Engineer: The target is a bacterial ubiquinone biosynthesis O-methyltransferase, or possibly one domain of it: MLTSGIKRSLKKVIYTGNKCYCPICETSLRQFYPAGIVPRENARCPVCGSLERHRMIWLYLNHETDLFVSRQKKMLHIAPESFFTDKLSKCSYIEYLSADIINPAAMVKMDITDIKYPDNSFDVIYCSHVLEHVPDDQTAMKELARVLSPKGWAILQVPIDTDQTFEDPTITDPQERERLFGQSDHVRVYGLDYKDRLEAAGFQVKVVPYLAQFDVSDKHRYGLGIDRDDIYFCQLR

The starting binder is a nanobody: QVQLQESGGGLVQPGGSLRLSCAASGTTSTKFINGWYRQAPGKERELVASIARSGRELYAESVEGRFTISRDNVKNTLYLQMNSLKPEDTAMYYCRDAVGNSWGQGTQVTVSS

This is the structural model for those sequences.
Amino acid sequence: MLTSGIKRSLKKVIYTGNKCYCPICETSLRQFYPAGIVPRENARCPVCGSLERHRMIWLYLNHETDLFVSRQKKMLHIAPESFFTDKLSKCSYIEYLSADIINPAAMVKMDITDIKYPDNSFDVIYCSHVLEHVPDDQTAMKELARVLSPKGWAILQVPIDTDQTFEDPTITDPQERERLFGQSDHVRVYGLDYKDRLEAAGFQVKVVPYLAQFDVSDKHRYGLGIDRDDIYFCQLR
Amino acid sequence: QVQLQESGGGLVQPGGSLRLSCAASGTTSTKFINGWYRQAPGKERELVASIARSGRELYAESVEGRFTISRDNVKNTLYLQMNSLKPEDTAMYYCRDAVGNSWGQGTQVTVSS
Repeated sequence: MLTSGIKRSLKKVIYTGNKCYCPICETSLRQFYPAGIVPRENARCPVCGSLERHRMIWLYLNHETDLFVSRQKKMLHIAPESFFTDKLSKCSYIEYLSADIINPAAMVKMDITDIKYPDNSFDVIYCSHVLEHVPDDQTAMKELARVLSPKGWAILQVPIDTDQTFEDPTITDPQERERLFGQSDHVRVYGLDYKDRLEAAGFQVKVVPYLAQFDVSDKHRYGLGIDRDDIYFCQLR
Repeated sequence: QVQLQESGGGLVQPGGSLRLSCAASGTTSTKFINGWYRQAPGKERELVASIARSGRELYAESVEGRFTISRDNVKNTLYLQMNSLKPEDTAMYYCRDAVGNSWGQGTQVTVSS
């Protein structure tokens, strides 16, 4: 009979190697593992559970933003991933707040269409794979812009799967949503016009094809994915 | 993987200058080496300067205007020019490969009268 701490130590021994490296949990790995409904190779970290998009974002946060510069800042993290929370909550210069509408592991319960914080409350906002679940995404975007400080920034990620956003608010049945939007709890499929929707809410948006900066060997070693996954870096106008 | 070696530290009087170097070797270029960290005794390691792959420079508030980070991809070297040094800048200085989680051994900077 093994405790959870001993099981994690045994898993690290099993998965340790020198061919791959997870930059989030800082573990040298034999390989990353498949993930997703249609399995993607080189995707899941077997130690921390992160996916390729999480590692790509983490590298961007470290390389291209001031998040980890030693300067006091307030951060709002919507729908927090545990492997990010573990790192961010330990930074003495980050006043870290995690929020979710359902998940009790978040520090506060929050509906992003009605954020109970004053204007300009946060220097950094990170929100990934949330807005495709929100029926009134324009109100959510305006609230995120309202609570972002004038010199702050936000990264607001969604899956982009088409040329133009497809949504139909009259479709509420989960099986119809899965057929039309790809998942039973999605209310839309975002398209390339996602930037325009963010700008309509008050953001100035930089679309960053960050993954293109890595060669194939680095993408494999760090499990960053193969195809485009643009980063939506947002600031107030 | 990437091997990192810091140099250029030393003892300097307040108001003085030092230039730190971080030489990288191995299979990966310095394009993944992005930042200078420092750690004073009893304090946590802090990022004081970083340089994005795009060339954008980012600084902690305590060093802005005094420190300048730069990178030479031909020499595979990251630099930190430190001017107007103060006693509170006394620390062990490290560079880091953020992708590979590699640290150098550090170089000591001591600012005292």

How does it sit on the target?

Analyst: It has no reliable placement. Every structure and outcome here comes from prediction rather than measurement. Residues are numbered sequentially along each chain, not by an antibody scheme.

Engineer: Are A52P in CDR2, plus A98R and V99L in CDR3, likely to make the binder stickier?

Analyst: Yes, likely stickier, and this variant becomes the parent sequence. A defined pose appears: binder P52 rests on target E64, while binder R98 hydrogen-bonds to target N62 and lies against H63. Binder L99 meets target L59 and Y222, suitable partners for a hydrophobic side chain. No single edit can take the credit.

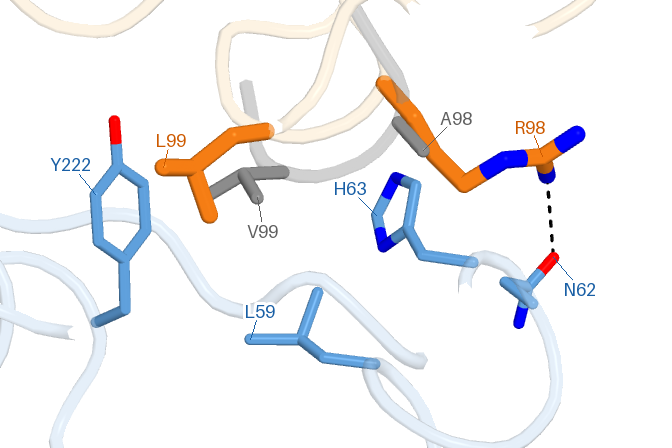
V99L and A98R near target L59, N62, H63 and Y222, with old side chains gray, new ones orange and target residues blue. Throughout, dashed lines are the polar contacts of just the one model drawn; the discussion ignores those that don't recur across predictions.

Engineer: Briefly: P52H with R98T, and binding?

Analyst: Predicted to impair it greatly, so the parent sequence stays. The pose becomes uncertain. Threonine may be too short to replace arginine against target N62 and H63, and histidine may crowd target E64.

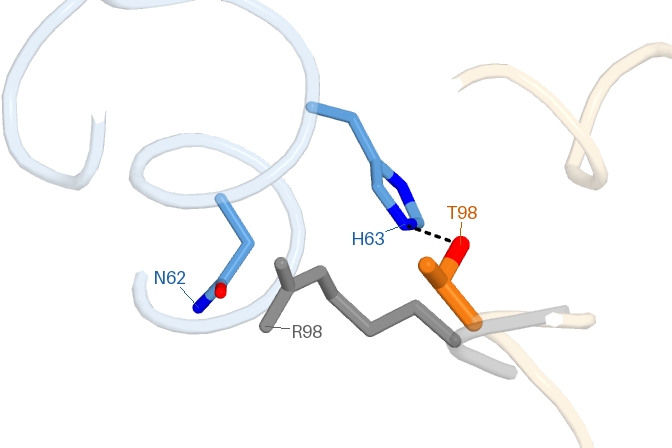
R98T beside target N62 and H63.

Engineer: Does binding survive S54R and Y59F in CDR2, together with R98N?

Analyst: It weakens in the prediction. Binder S54 hydrogen-bonds to target E64, which R54 only grazes. Binder N98 bonds to target H63 but gives up N62. The backbone bond from position 59 to target R71 persists, and binder L99 gains one to target Y222, apparently too little compensation.

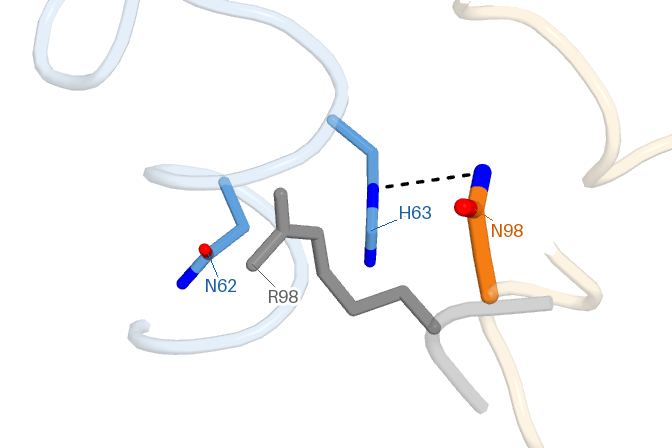
R98N beside target N62 and H63.

Engineer: Is the binder likely to be stickier with P52F and S54D?

Analyst: No, likely far less sticky, with no dependable pose. Both original residues touch target E64. Aspartate could repel that carboxylate, and phenylalanine may not fit where proline does.

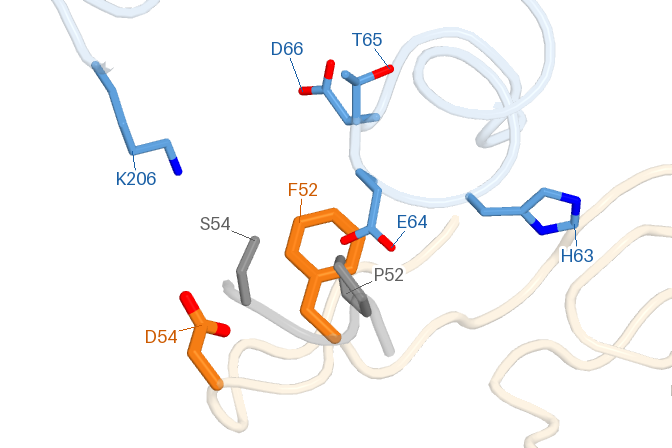
P52F and S54D near target H63, E64, T65 and D66.

Engineer: What do P52N and L99A do to binding?

Analyst: They are expected to impair it severely, and the binder has no settled position. Alanine probably cannot fill leucine's space against target L59 and Y222, though replacing the proline beside target E64 may also matter.

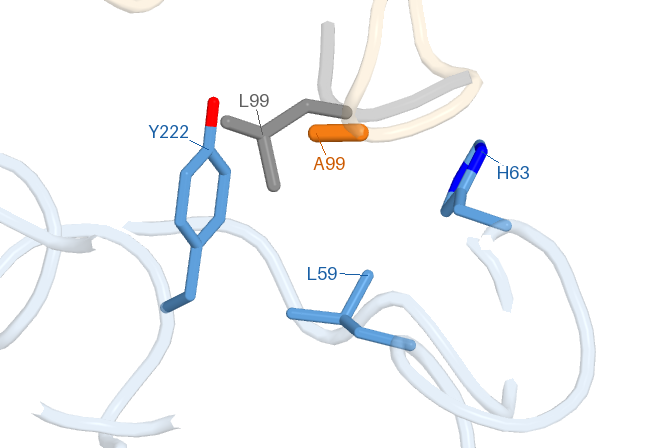
L99A near target L59, H63 and Y222.

Engineer: Does binding survive L58F, in CDR2, intact?

Analyst: Yes, and it is predicted to improve, so F58 joins the parent sequence. Leucine touches target T65, D66 and V69, while phenylalanine keeps T65 and D66. The contacts alone don't explain the gain, but a flat ring may fit this loop more snugly.

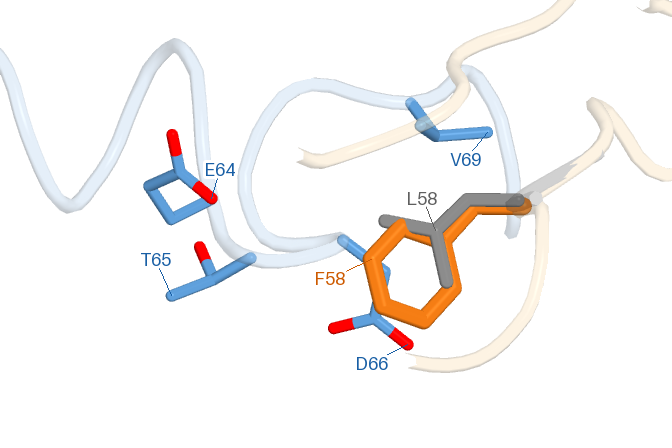
L58F against target E64, T65, D66 and V69.

Engineer: Would S29T in CDR1, with L99Q and G100S in CDR3, make it stickier?

Analyst: No, likely much less sticky. Binder L99 now nestles against target F214, D218 and Y222. Glutamine hydrogen-bonds to D218 but leaves F214, probably a poor trade in an aromatic patch. Binder position 100 loses its backbone bond to target Y222, as does binder R53 to target E64. Position 29 makes no lasting contact either way.

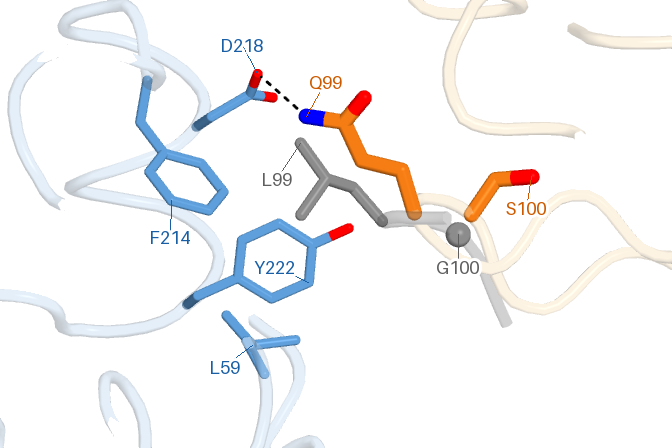
L99Q and G100S near target L59, F214, D218 and Y222.

Engineer: Briefly: F58I plus Y59W?

Analyst: They sharply impair predicted binding and leave the pose unresolved. Isoleucine removes the ring lying on target T65 and D66, while bulky tryptophan might disturb the backbone bond to target R71. Either could be responsible.

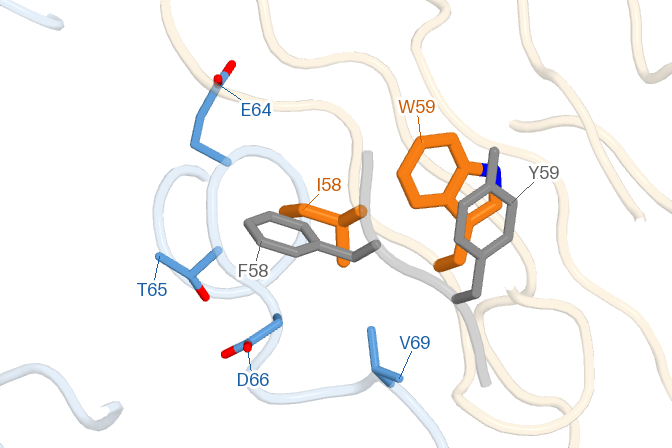
F58I and Y59W near target E64, T65, D66 and V69.

Engineer: Does binding hold up under S29R, P52V and L99I?

Analyst: Yes, it is modelled as about the same, and the parent sequence is retained. Binder R29 adds a salt bridge to target D215, and V52 keeps the contact with target E64. Binder I99 stays on target Y222, exchanging F214 and D218 for L59 and H63. The edits may each be neutral or may offset one another.

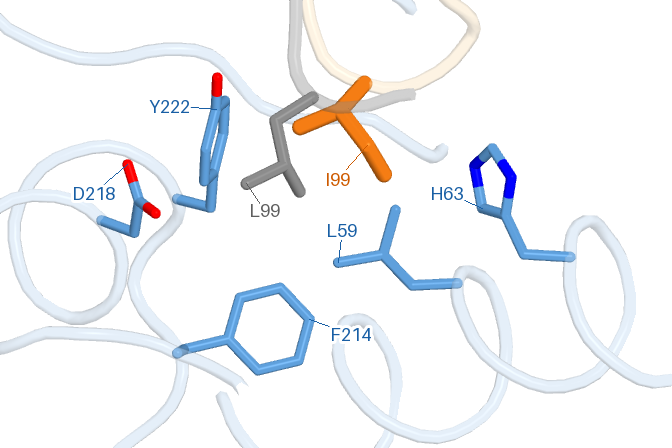
L99I among target L59, H63, F214, D218 and Y222.

Engineer: Are P52T and the CDR3 edit N101P likely to tighten its grip?

Analyst: Yes, likely tighter, and both carry forward. Binder T52 still touches target E64, P101 still touches target Y21, and binder N34 loses a hydrogen bond to the backbone of target H63. These contacts don't account for the improvement.

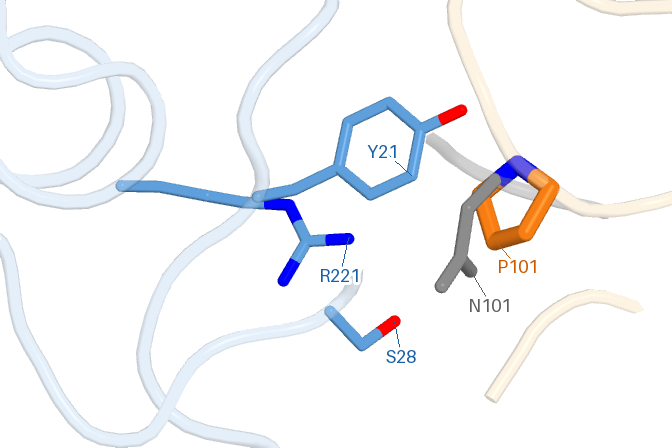
N101P near target Y21, S28 and R221.

Engineer: F58K alone, and binding?

Analyst: Predicted to impair it greatly. The ring now spans target E64, T65 and D66, whereas lysine touches only D66. Despite the acidic neighbors, no salt bridge appears, suggesting that this spot rewards broad packing over positive charge.

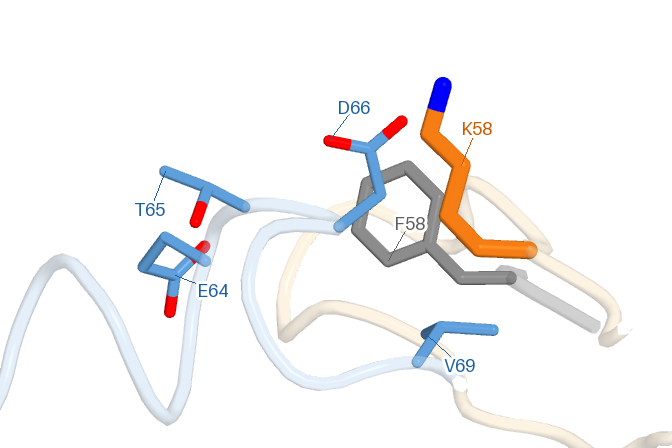
F58K against target E64, T65, D66 and V69.

Engineer: Does binding come through F32A, in CDR1, and F58T intact?

Analyst: No, computed binding weakens a great deal. Binder position 32 loses its faint contact with target H63 and D218. Binder T58 touches target D66 and V69 but leaves E64 and T65. Elsewhere, binder N34 regains target H63, and R98 trades packing against target N62 for a salt bridge to E64. The lost rings seem to outweigh those gains.

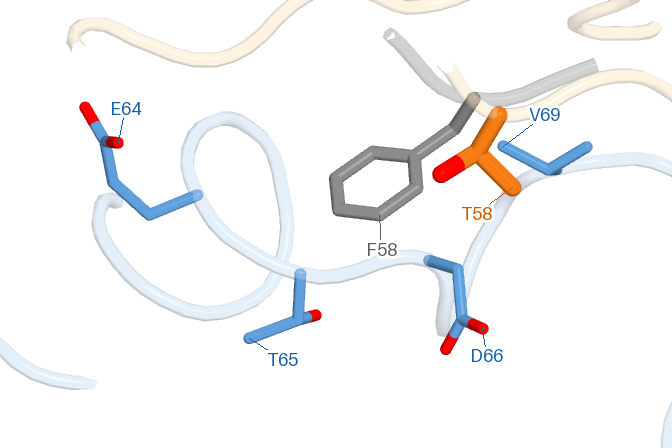
F58T beside target E64, T65, D66 and V69.

Engineer: Is a variant with F58R and P101V likely to be stickier?

Analyst: No, likely far less sticky. Binder V101 stays against target Y21, but R58, like lysine, keeps only target D66. That resemblance points to position 58, though valine may contribute.

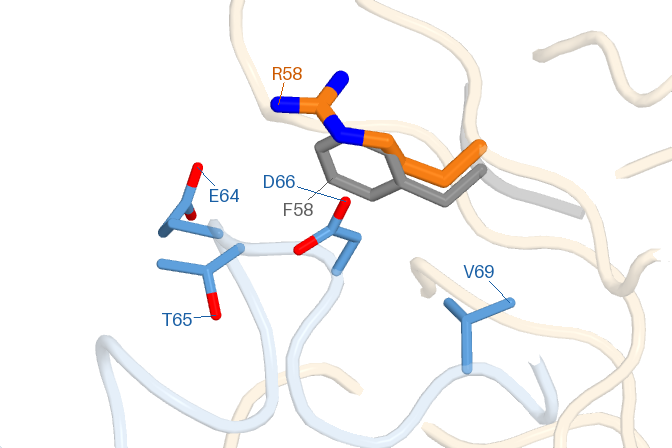
F58R near target E64, T65, D66 and V69.

Engineer: Briefly: I33Y in CDR1, R53I in CDR2 and P101E?

Analyst: They improve predicted binding and enter the parent sequence. Binder I53 replaces arginine's hydrogen bond to target Q213 with packing against Q213 and E64, plus a backbone bond to E64. Binder E101 keeps target Y21, and its carboxylate suits two new partners, giving a salt bridge to target R221 and a hydrogen bond to Y222. Position 33 still has no steady partner. Binder K31 and F32 engage target Q213, N34 recovers its bond to target H63, and R98 slips off target N62. The individual contributions can't be separated.

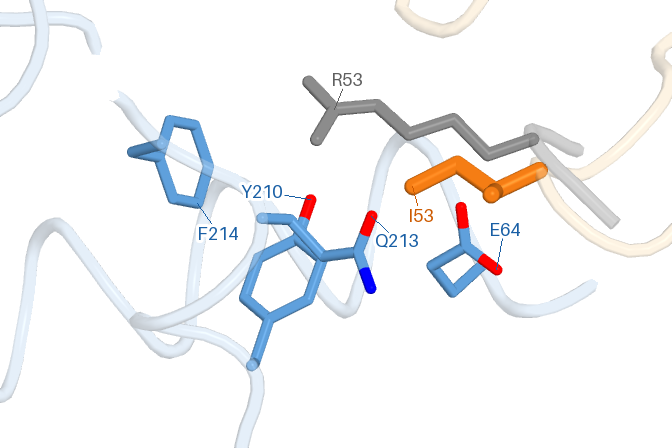
R53I near target E64, Y210, Q213 and F214.

Engineer: Does binding survive N34D in CDR1, I51V in CDR2 and G100Y intact?

Analyst: No, it is expected to weaken. Binder Y100 keeps glycine's backbone bond to target Y21 and adds contacts with N62 and H63. However, binder D34 loses the bond to the backbone of target H63, perhaps because aspartate lacks asparagine's hydrogen-bond donor. Binder K31 and F32 also lose contacts with target Q213, while position 51 just brushes target H63 either way.

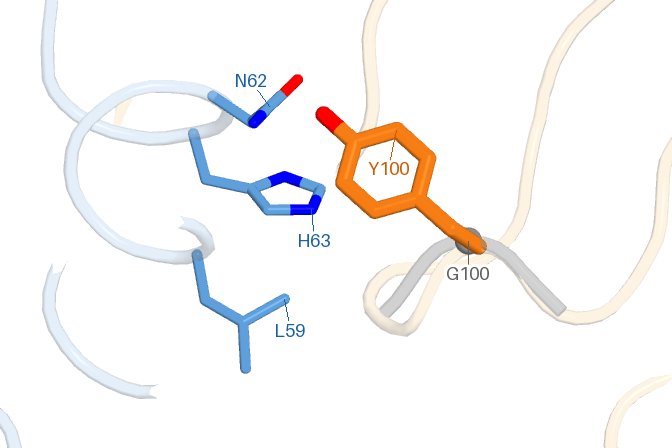
G100Y near target L59, N62 and H63.

Engineer: Which design comes out best overall?

Analyst: The one carrying I33Y, A52T, R53I, L58F, A98R, V99L and N101E, with a confident modelled interface and far better predicted binding than the start: QVQLQESGGGLVQPGGSLRLSCAASGTTSTKFYNGWYRQAPGKERELVASITISGREFYAESVEGRFTISRDNVKNTLYLQMNSLKPEDTAMYYCRDRLGESWGQGTQVTVSS

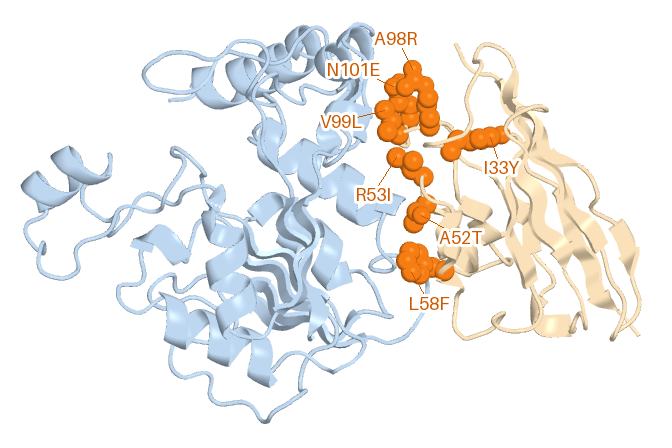
The final complex, with the target pale blue, the binder pale orange and side chains that differ from the start as orange spheres.

Engineer: So what does this target want from a binder?

Analyst: The predictions favor phenylalanine at binder position 58, against target T65 and D66, the only preference isolated by single edits. Combined edits suggest a compact residue at 52 beside target E64, isoleucine at 53 against target Q213, and leucine or isoleucine at 99 against target L59 and Y222.

Polar contacts surround that packing. Binder E101 pairs with target R221, R98 ends up paired with target D218, and N34 bonds to target H63. Unedited residues take part too: binder K31 and F32 meet target Q213, and R96 pairs with target E26. Binder Y59 and framework residues E46, L47, A60, E61 and E64 line the target loop from F68 to R71.

The predictions disfavor losing the ring at 58, even for a positive charge. Less certainly, they argue against histidine, phenylalanine or asparagine at 52, charged residues at 54, short polar residues at 98, alanine or glutamine at 99, and aspartate at 34.